Target, a Zf-TFIIB domain-containing protein from Acidobacteriota (possibly just one domain of it): MKCPVCKEENFESKEIEPNLFAEVCSKCLGKWISSDNYNRWLAGLEGRLPEIPSSDEAAFTIREFELAKLCPQCRRILVKYKIGRNIAFKIDRCGNCAGVWLDSDEWATLRSRNLHDELNKVFTDHWQEEVKKEETRQALEKIYAEKFGEDDYRKIKDFKTWIEQHEKSSEIKAFIRDKNPLQF

Starting design, a 71-residue minibinder: GKSFEELRNDFAEDLEELREEYEDNPEIQRVIERMESYLSDEDFQRGGREHLGDFRRALAFWREQLRELMQ

Predicted starting complex, target first:
Amino acid sequence: MKCPVCKEENFESKEIEPNLFAEVCSKCLGKWISSDNYNRWLAGLEGRLPEIPSSDEAAFTIREFELAKLCPQCRRILVKYKIGRNIAFKIDRCGNCAGVWLDSDEWATLRSRNLHDELNKVFTDHWQEEVKKEETRQALEKIYAEKFGEDDYRKIKDFKTWIEQHEKSSEIKAFIRDKNPLQF
Amino acid sequence: GKSFEELRNDFAEDLEELREEYEDNPEIQRVIERMESYLSDEDFQRGGREHLGDFRRALAFWREQLRELMQ
């Protein structure tokens, strides 16, 4: 088995969670998790994982330029999946064997966000569509923040939220749009 | 649809144009060089020929990466 990063056969089997074994590259510390090992681990869970307090602070992850990886088992080109949730890295999955490649710190990052047991959901079209929608929303938000200035944009956004939740939302919007709402 | 060889050749031509356009950008030059390395790699080519969909997705990702670098 050849590491898709180091291109060397330096894997050691390691238990990365209770009853979850991965092949870990001794050089780069990247991890290969077979579909069988992952699904067996999921099935062995007693319906809960220890809840780790989620960090609201984005993990400091320098987005590293990443081109392509070959499946260490099948040698197919791995498919990259976005995670979203303010996680900048992508994870790699084999279209043949469904195994997953994770770079050195990526498993720990997923665990810190309580996402490590949700990888099968991440790979769905629905999850990927939601990631794309959120990216589009964030890009638009940046445009408006630049247009109005950060402080004014924040005030506008808070006001918009307040109006939309108000029981008289439509009447408030009509009042604001009317140049002379007190005109007789 | 395009064959593996057509997709590979088209992308290689795009890379050559970008290499000239961004000749003074060492980061873009390094990325192009790595992409060209994958296009010539025997295992990568075999994977692309046997599974054209995987290759198409890799090229789409590479185009996205290049666009981000050029902004």
């Amino acid at each position: 088995m050849k590491c898709p990063v180091c291109k060397e056969e330096n894997f050691e089997s390691k238990e990365i969670e209770p009853n979850l074994f991965a092949e870990v590259c001794s050089k780069c510390l990247g991890k290969w998790i077979s579909s069988d090992n992952y699904n067996r681990w999921l099935a062995g869970l007693e319906g809960r994982l220890p809840e780790i307090p989620s960090s609201d602070e984005a993990a400091f992850t320098i987005r590293e330029f990443e081109l392509a990886k070959l499946c260490p088992q099948c040698r197919r080109i791995l498919v990259k999946y976005k995670i979203g949730r303010n996680i900048a890295f992508k994870i790699d999955r084999c279209g043949n064997c469904a195994g997953v490649w994770l770079d050195s710190d990526e498993w720990a990052t997923l665990r810190s966000r309580n996402l490590h047991d949700e990888l099968n959901k991440v790979f769905t079209d629905h999850w990927q569509e939601e990631v794309k929608k959120e990216e589009t929303r964030q890009a638009l938000e940046k445009i408006y923040a630049e247009k109005f200035g950060e402080d004014d944009y924040r005030k506008i956004k808070d006001f918009k939220t307040w109006i939309e939740q108000h029981e008289k939302s439509s009447e408030i919007k009509a009042f604001i749009r009317d140049k002379n709402p007190l005109q007789f | 649809g395009k064959s593996f060889e057509e997709l590979r050749n088209d992308f290689a031509e795009d890379l050559e144009e970008l290499r000239e356009e961004y000749e003074d950008n060492p980061e873009i030059q390094r990325v192009i060089e790595r992409m060209e390395s994958y296009l010539s790699d025997e295992d990568f080519q075999r994977g692309g020929r046997e599974h054209l969909g995987d290759f198409r997705r890799a090229l789409a990702f590479w185009r996205e990466q290049l666009r981000e670098l050029m902004q």

The site is mostly loop, with a short piece of strand at Val79 and Lys80. The target offers hydrophobic side chains, including Leu67, Leu70 and Ile77, alongside the basic Arg75, Arg76, Lys80, Lys82 and Lys90. The binder meets them with helices 2, 3 and 4 and a connecting loop. All structures and binding outcomes here come from computation, not measurement.

## Mutant 1: H51N

The H51N mutant should bind the target less avidly than the starting design. The binder's His51 sits in the loop before helix 4 and packs against the target's Arg76. With asparagine there, the complex cannot be placed reliably. A flat imidazole is a reasonable partner for an arginine, and the smaller amide probably offers less surface to rest against.

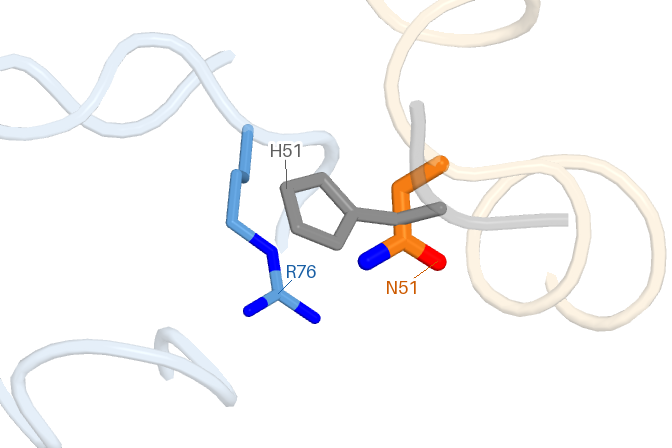
H51N beside the target's Arg76, with the old side chain gray, the new one orange and target residues blue. In every panel, a dashed line is a polar contact in that particular model; the text counts only contacts that most of the models share.

## Mutant 2: R46K

According to the prediction, R46K makes the binder worse at holding the target. Arg46, on binder helix 3, lies close to the like-charged Arg75 of the target, whereas lysine makes no persistent contact. Moving apart two positive charges might seem helpful, so the contacts do not readily explain this. Perhaps the guanidinium offers hydrogen bonding that lysine cannot match.

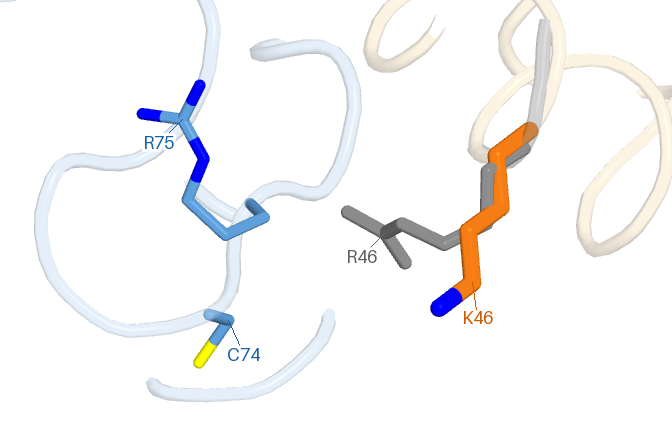
R46K with the target's Cys74 and Arg75.

## Mutant 3: E64S

For E64S, predicted affinity falls far below that of the best design so far. Glu64, on binder helix 4, forms a salt bridge with the target's Lys82; the serine mutant has no dependable docked position. Serine lacks both the charge and the reach, which suggests that this bridge matters.

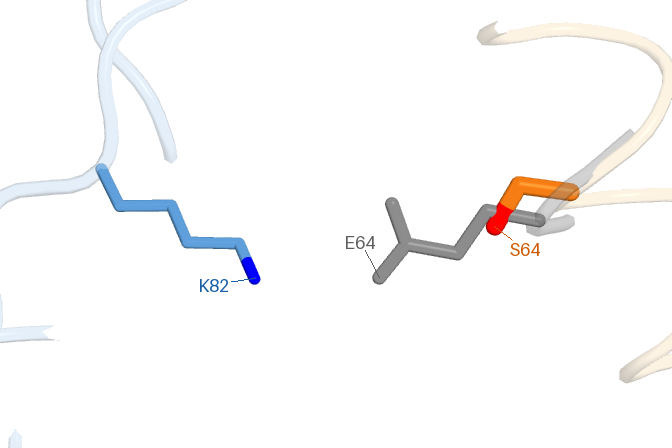
E64S and the target's Lys82.

## Mutant 4: W62M

With W62M introduced, we expect binding to be severely impaired. Trp62, on binder helix 4, packs against the target's Leu67 and hydrogen-bonds to its backbone. The methionine version yields no trustworthy complex. Methionine is hydrophobic, but it has neither the broad ring nor the indole NH, and either loss could be responsible.

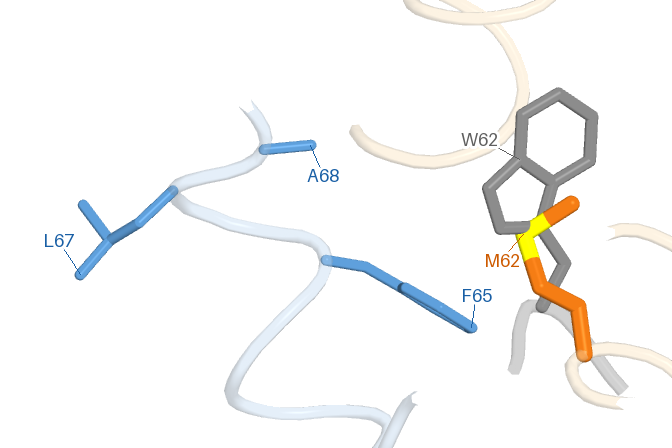
W62M with target residues Phe65, Leu67 and Ala68.

## Mutant 5: D54L

If D54L is made, the binder is predicted to bind far worse. Asp54, early in binder helix 4, pairs its charge with the target's Arg76. With leucine, the binding geometry is uncertain. The likely cost is replacing the arginine's counter-charge with a hydrocarbon.

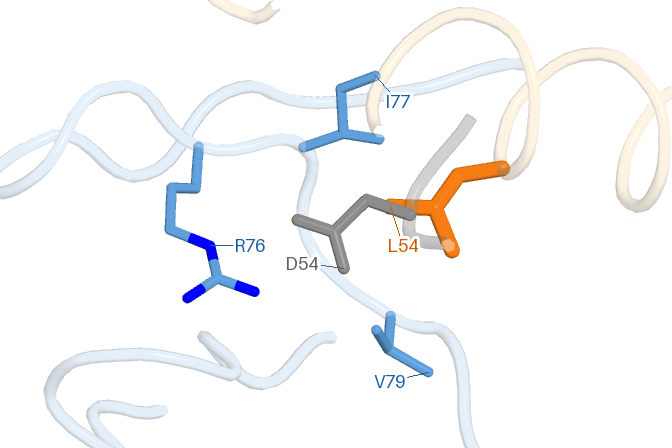
D54L laid onto the earlier design's pose, with the target's Arg76, Ile77 and Val79.

## Mutant 6: E64R

The E64R mutant should bind much less avidly than the best design so far. The glutamate that bridges to the target's Lys82 becomes a positive residue facing a basic surface, and no convincing pose emerges. Arginine has ample length, so taken with the serine result, this points to negative charge as the requirement.

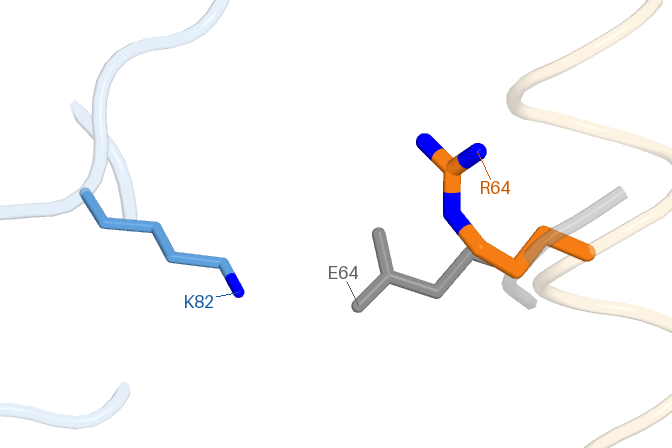
E64R and the target's Lys82.

## Mutant 7: F61W

The prediction has F61W making the binder worse at holding the target. Phe61, on binder helix 4, lies against the target's Leu67, Lys80 and Lys90, whose long lysine stems make good packing surfaces. Tryptophan leaves the docking unresolved. It keeps the aromatic character, so the larger fused ring is presumably an awkward fit.

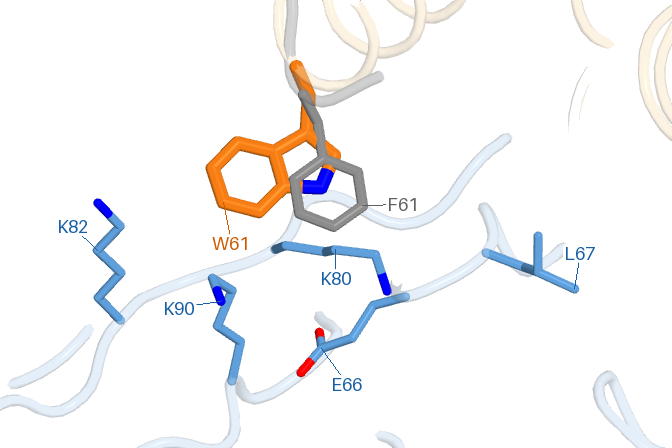
F61W among target residues Glu66, Leu67, Lys80, Lys82 and Lys90.

## Mutant 8: E68L

E68L brings a steep decline in computed affinity. Glu68, near the end of binder helix 4, has no lasting contact with the target, yet the leucine mutant cannot be docked with confidence. Direct contacts do not account for this. Longer-range attraction to the basic site is one possibility.

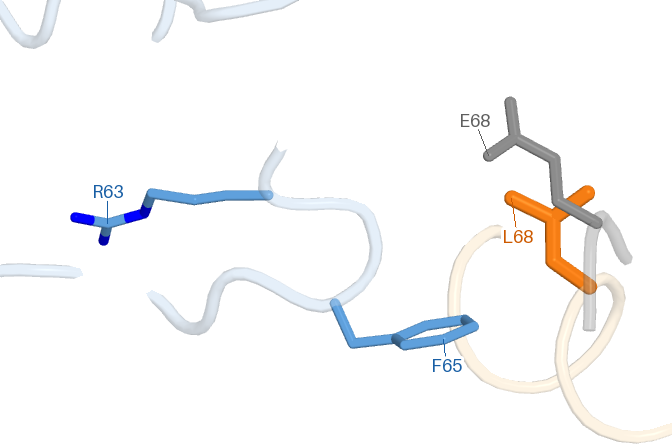
E68L with the target's Arg63 and Phe65.

## Mutant 9: D54V

For D54V, the predicted verdict is a large impairment. The binder again gives up the aspartate that bridges to the target's Arg76, and again has no reliable pose. Valine is also a poor helix former, but leucine is a good one and fares badly too, so the missing carboxylate is the simpler explanation.

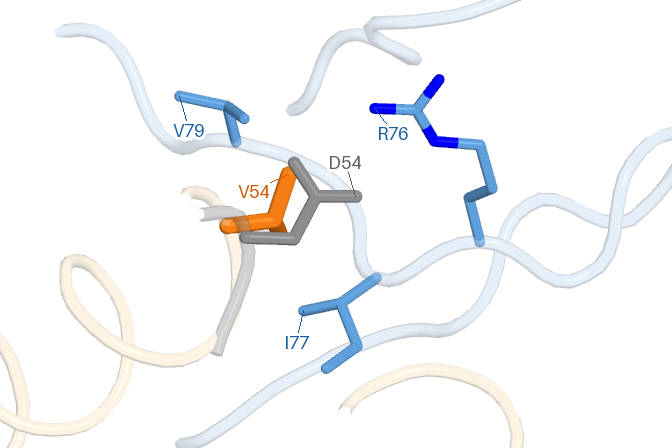
D54V laid onto the earlier design's pose, with the target's Arg76, Ile77 and Val79.

## Mutant 10: D43E

With D43E, the binder is expected to bind better. On binder helix 3, glutamate packs against the target's Leu70 and forms a salt bridge with Arg75, just as aspartate does. Elsewhere, the binder's Arg57 no longer sits close to the target's Arg76. The extra methylene may allow a more comfortable bridge, and separating those arginines may also help. D43E is carried forward.

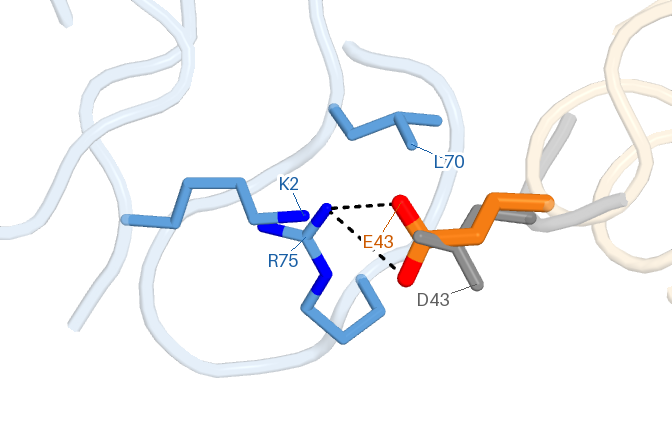
D43E with target residues Lys2, Leu70 and Arg75.

## Mutant 11: A58Y

The A58Y mutant should bind far less avidly than the best design so far, which now carries D43E. Ala58, on binder helix 4, only grazes the target's Ile77; with tyrosine, no credible arrangement is found. Slight contact need not mean spare room, and the ring probably crowds the interface.

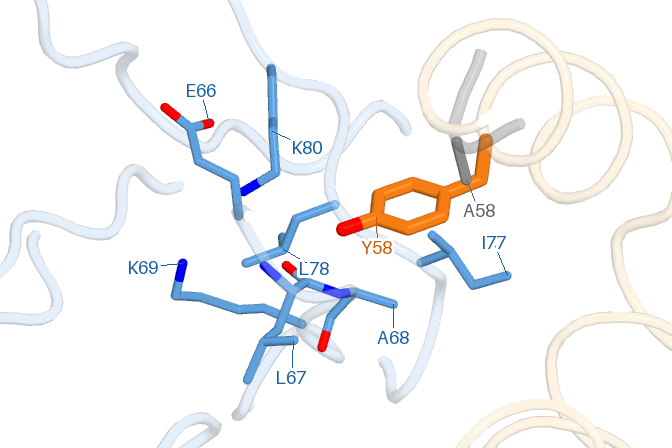
A58Y facing the target's Glu66 to Lys69, Ile77, Leu78 and Lys80.

## Mutant 12: R57E

By the prediction, R57E makes the binder better at holding the target. Both arginine and glutamate at this helix 4 position pack against the target's Val79, and no new salt bridge appears. The gain plausibly comes from general electrostatics, with an acid replacing a base near a positive surface while the packing survives. R57E is kept alongside D43E.

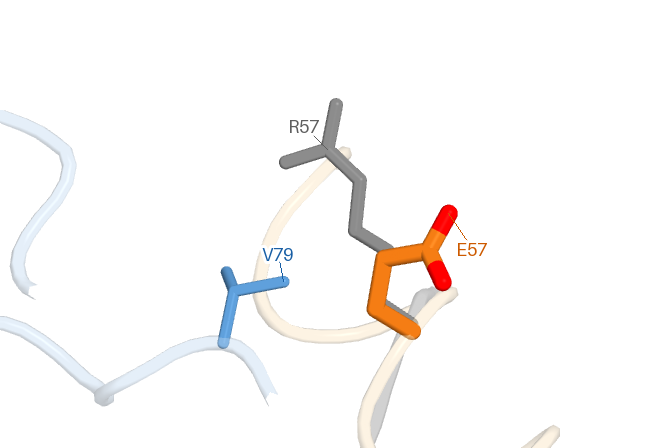
R57E and the target's Val79.

## Mutant 13: F61I

Predicted affinity for F61I drops sharply from the best design so far. Phenylalanine spans the target's Leu67, Lys80 and Lys90, while isoleucine leaves the binder without a well-defined pose. Hydrophobicity alone seems insufficient: a shorter, branched side chain probably cannot cover what the flat ring does.

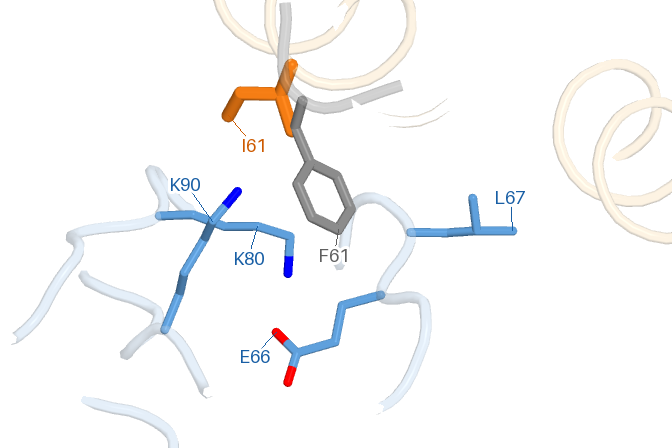
F61I among target residues Glu66, Leu67, Lys80 and Lys90.

## Mutant 14: G47A

Introducing G47A is expected to improve binding. Gly47, on binder helix 3, hardly reaches the target's Ile77, whereas alanine packs against it. The methyl group appears to fill a small hydrophobic gap, and may also steady the helix. This edit joins D43E and R57E.

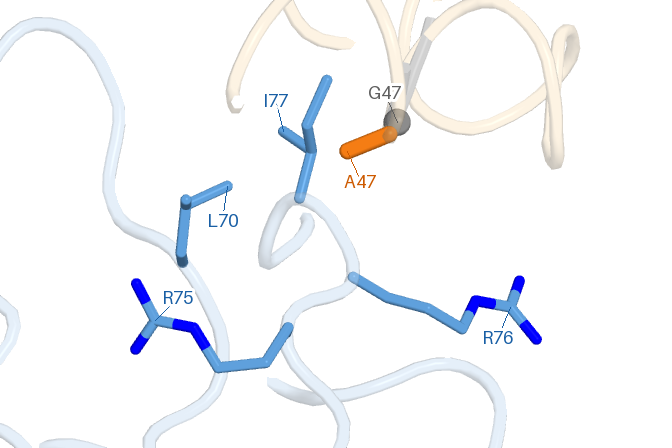
G47A with target residues Leu70, Arg75, Arg76 and Ile77.

## Mutant 15: F61Y

If F61Y is made, the binder should bind about as well as the best design so far. Tyrosine retains phenylalanine's packing against the target's Leu67, Lys80 and Lys90, and its hydroxyl adds no evident contact. Set beside tryptophan and isoleucine, this suggests a preference for a six-membered aromatic ring. Phe61 stays.

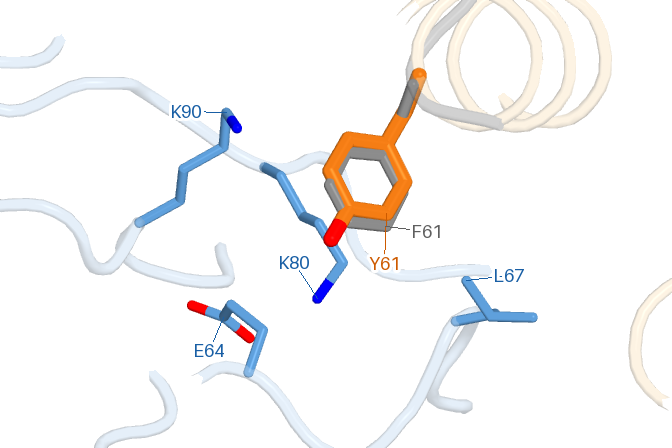
F61Y among target residues Glu64, Leu67, Lys80 and Lys90.

## The resulting design

The best design overall combines D43E, G47A and R57E, and is predicted to bind far better than the start, with a confidently modelled interface.

Its sequence: GKSFEELRNDFAEDLEELREEYEDNPEIQRVIERMESYLSDEEFQRAGREHLGDFREALAFWREQLRELMQ

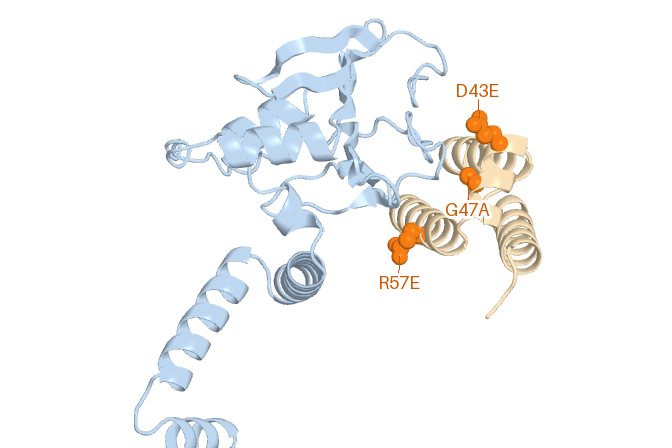
The whole final complex, with the target pale blue, the binder pale orange and side chains that differ from the start as orange spheres.

## What this target wants

The predictions favor hydrophobic packing supported by acidic residues. The binder's Arg34, Met35, Tyr38, Phe61 and Trp62 gather around the target's Leu67, while Phe44, Ala47 and Phe55 cover Ile77. Of these, only positions 47, 61 and 62 are tested: they favor alanine, phenylalanine or tyrosine, and tryptophan, respectively.

For charge, the predictions favor binder Glu43 against target Arg75, Asp54 against Arg76, and Glu64 against Lys82 and, in the final model, Lys90. Glutamate is also preferred at binder positions 57 and 68, without any salt bridge. His51 is worth keeping, as is Arg46, which in the final model hydrogen-bonds to the backbone of the target's Arg75.

They argue against neutralizing or reversing the bridging acids, putting a bulky ring at binder position 58, or trading the aromatics at 61 and 62 for aliphatic side chains.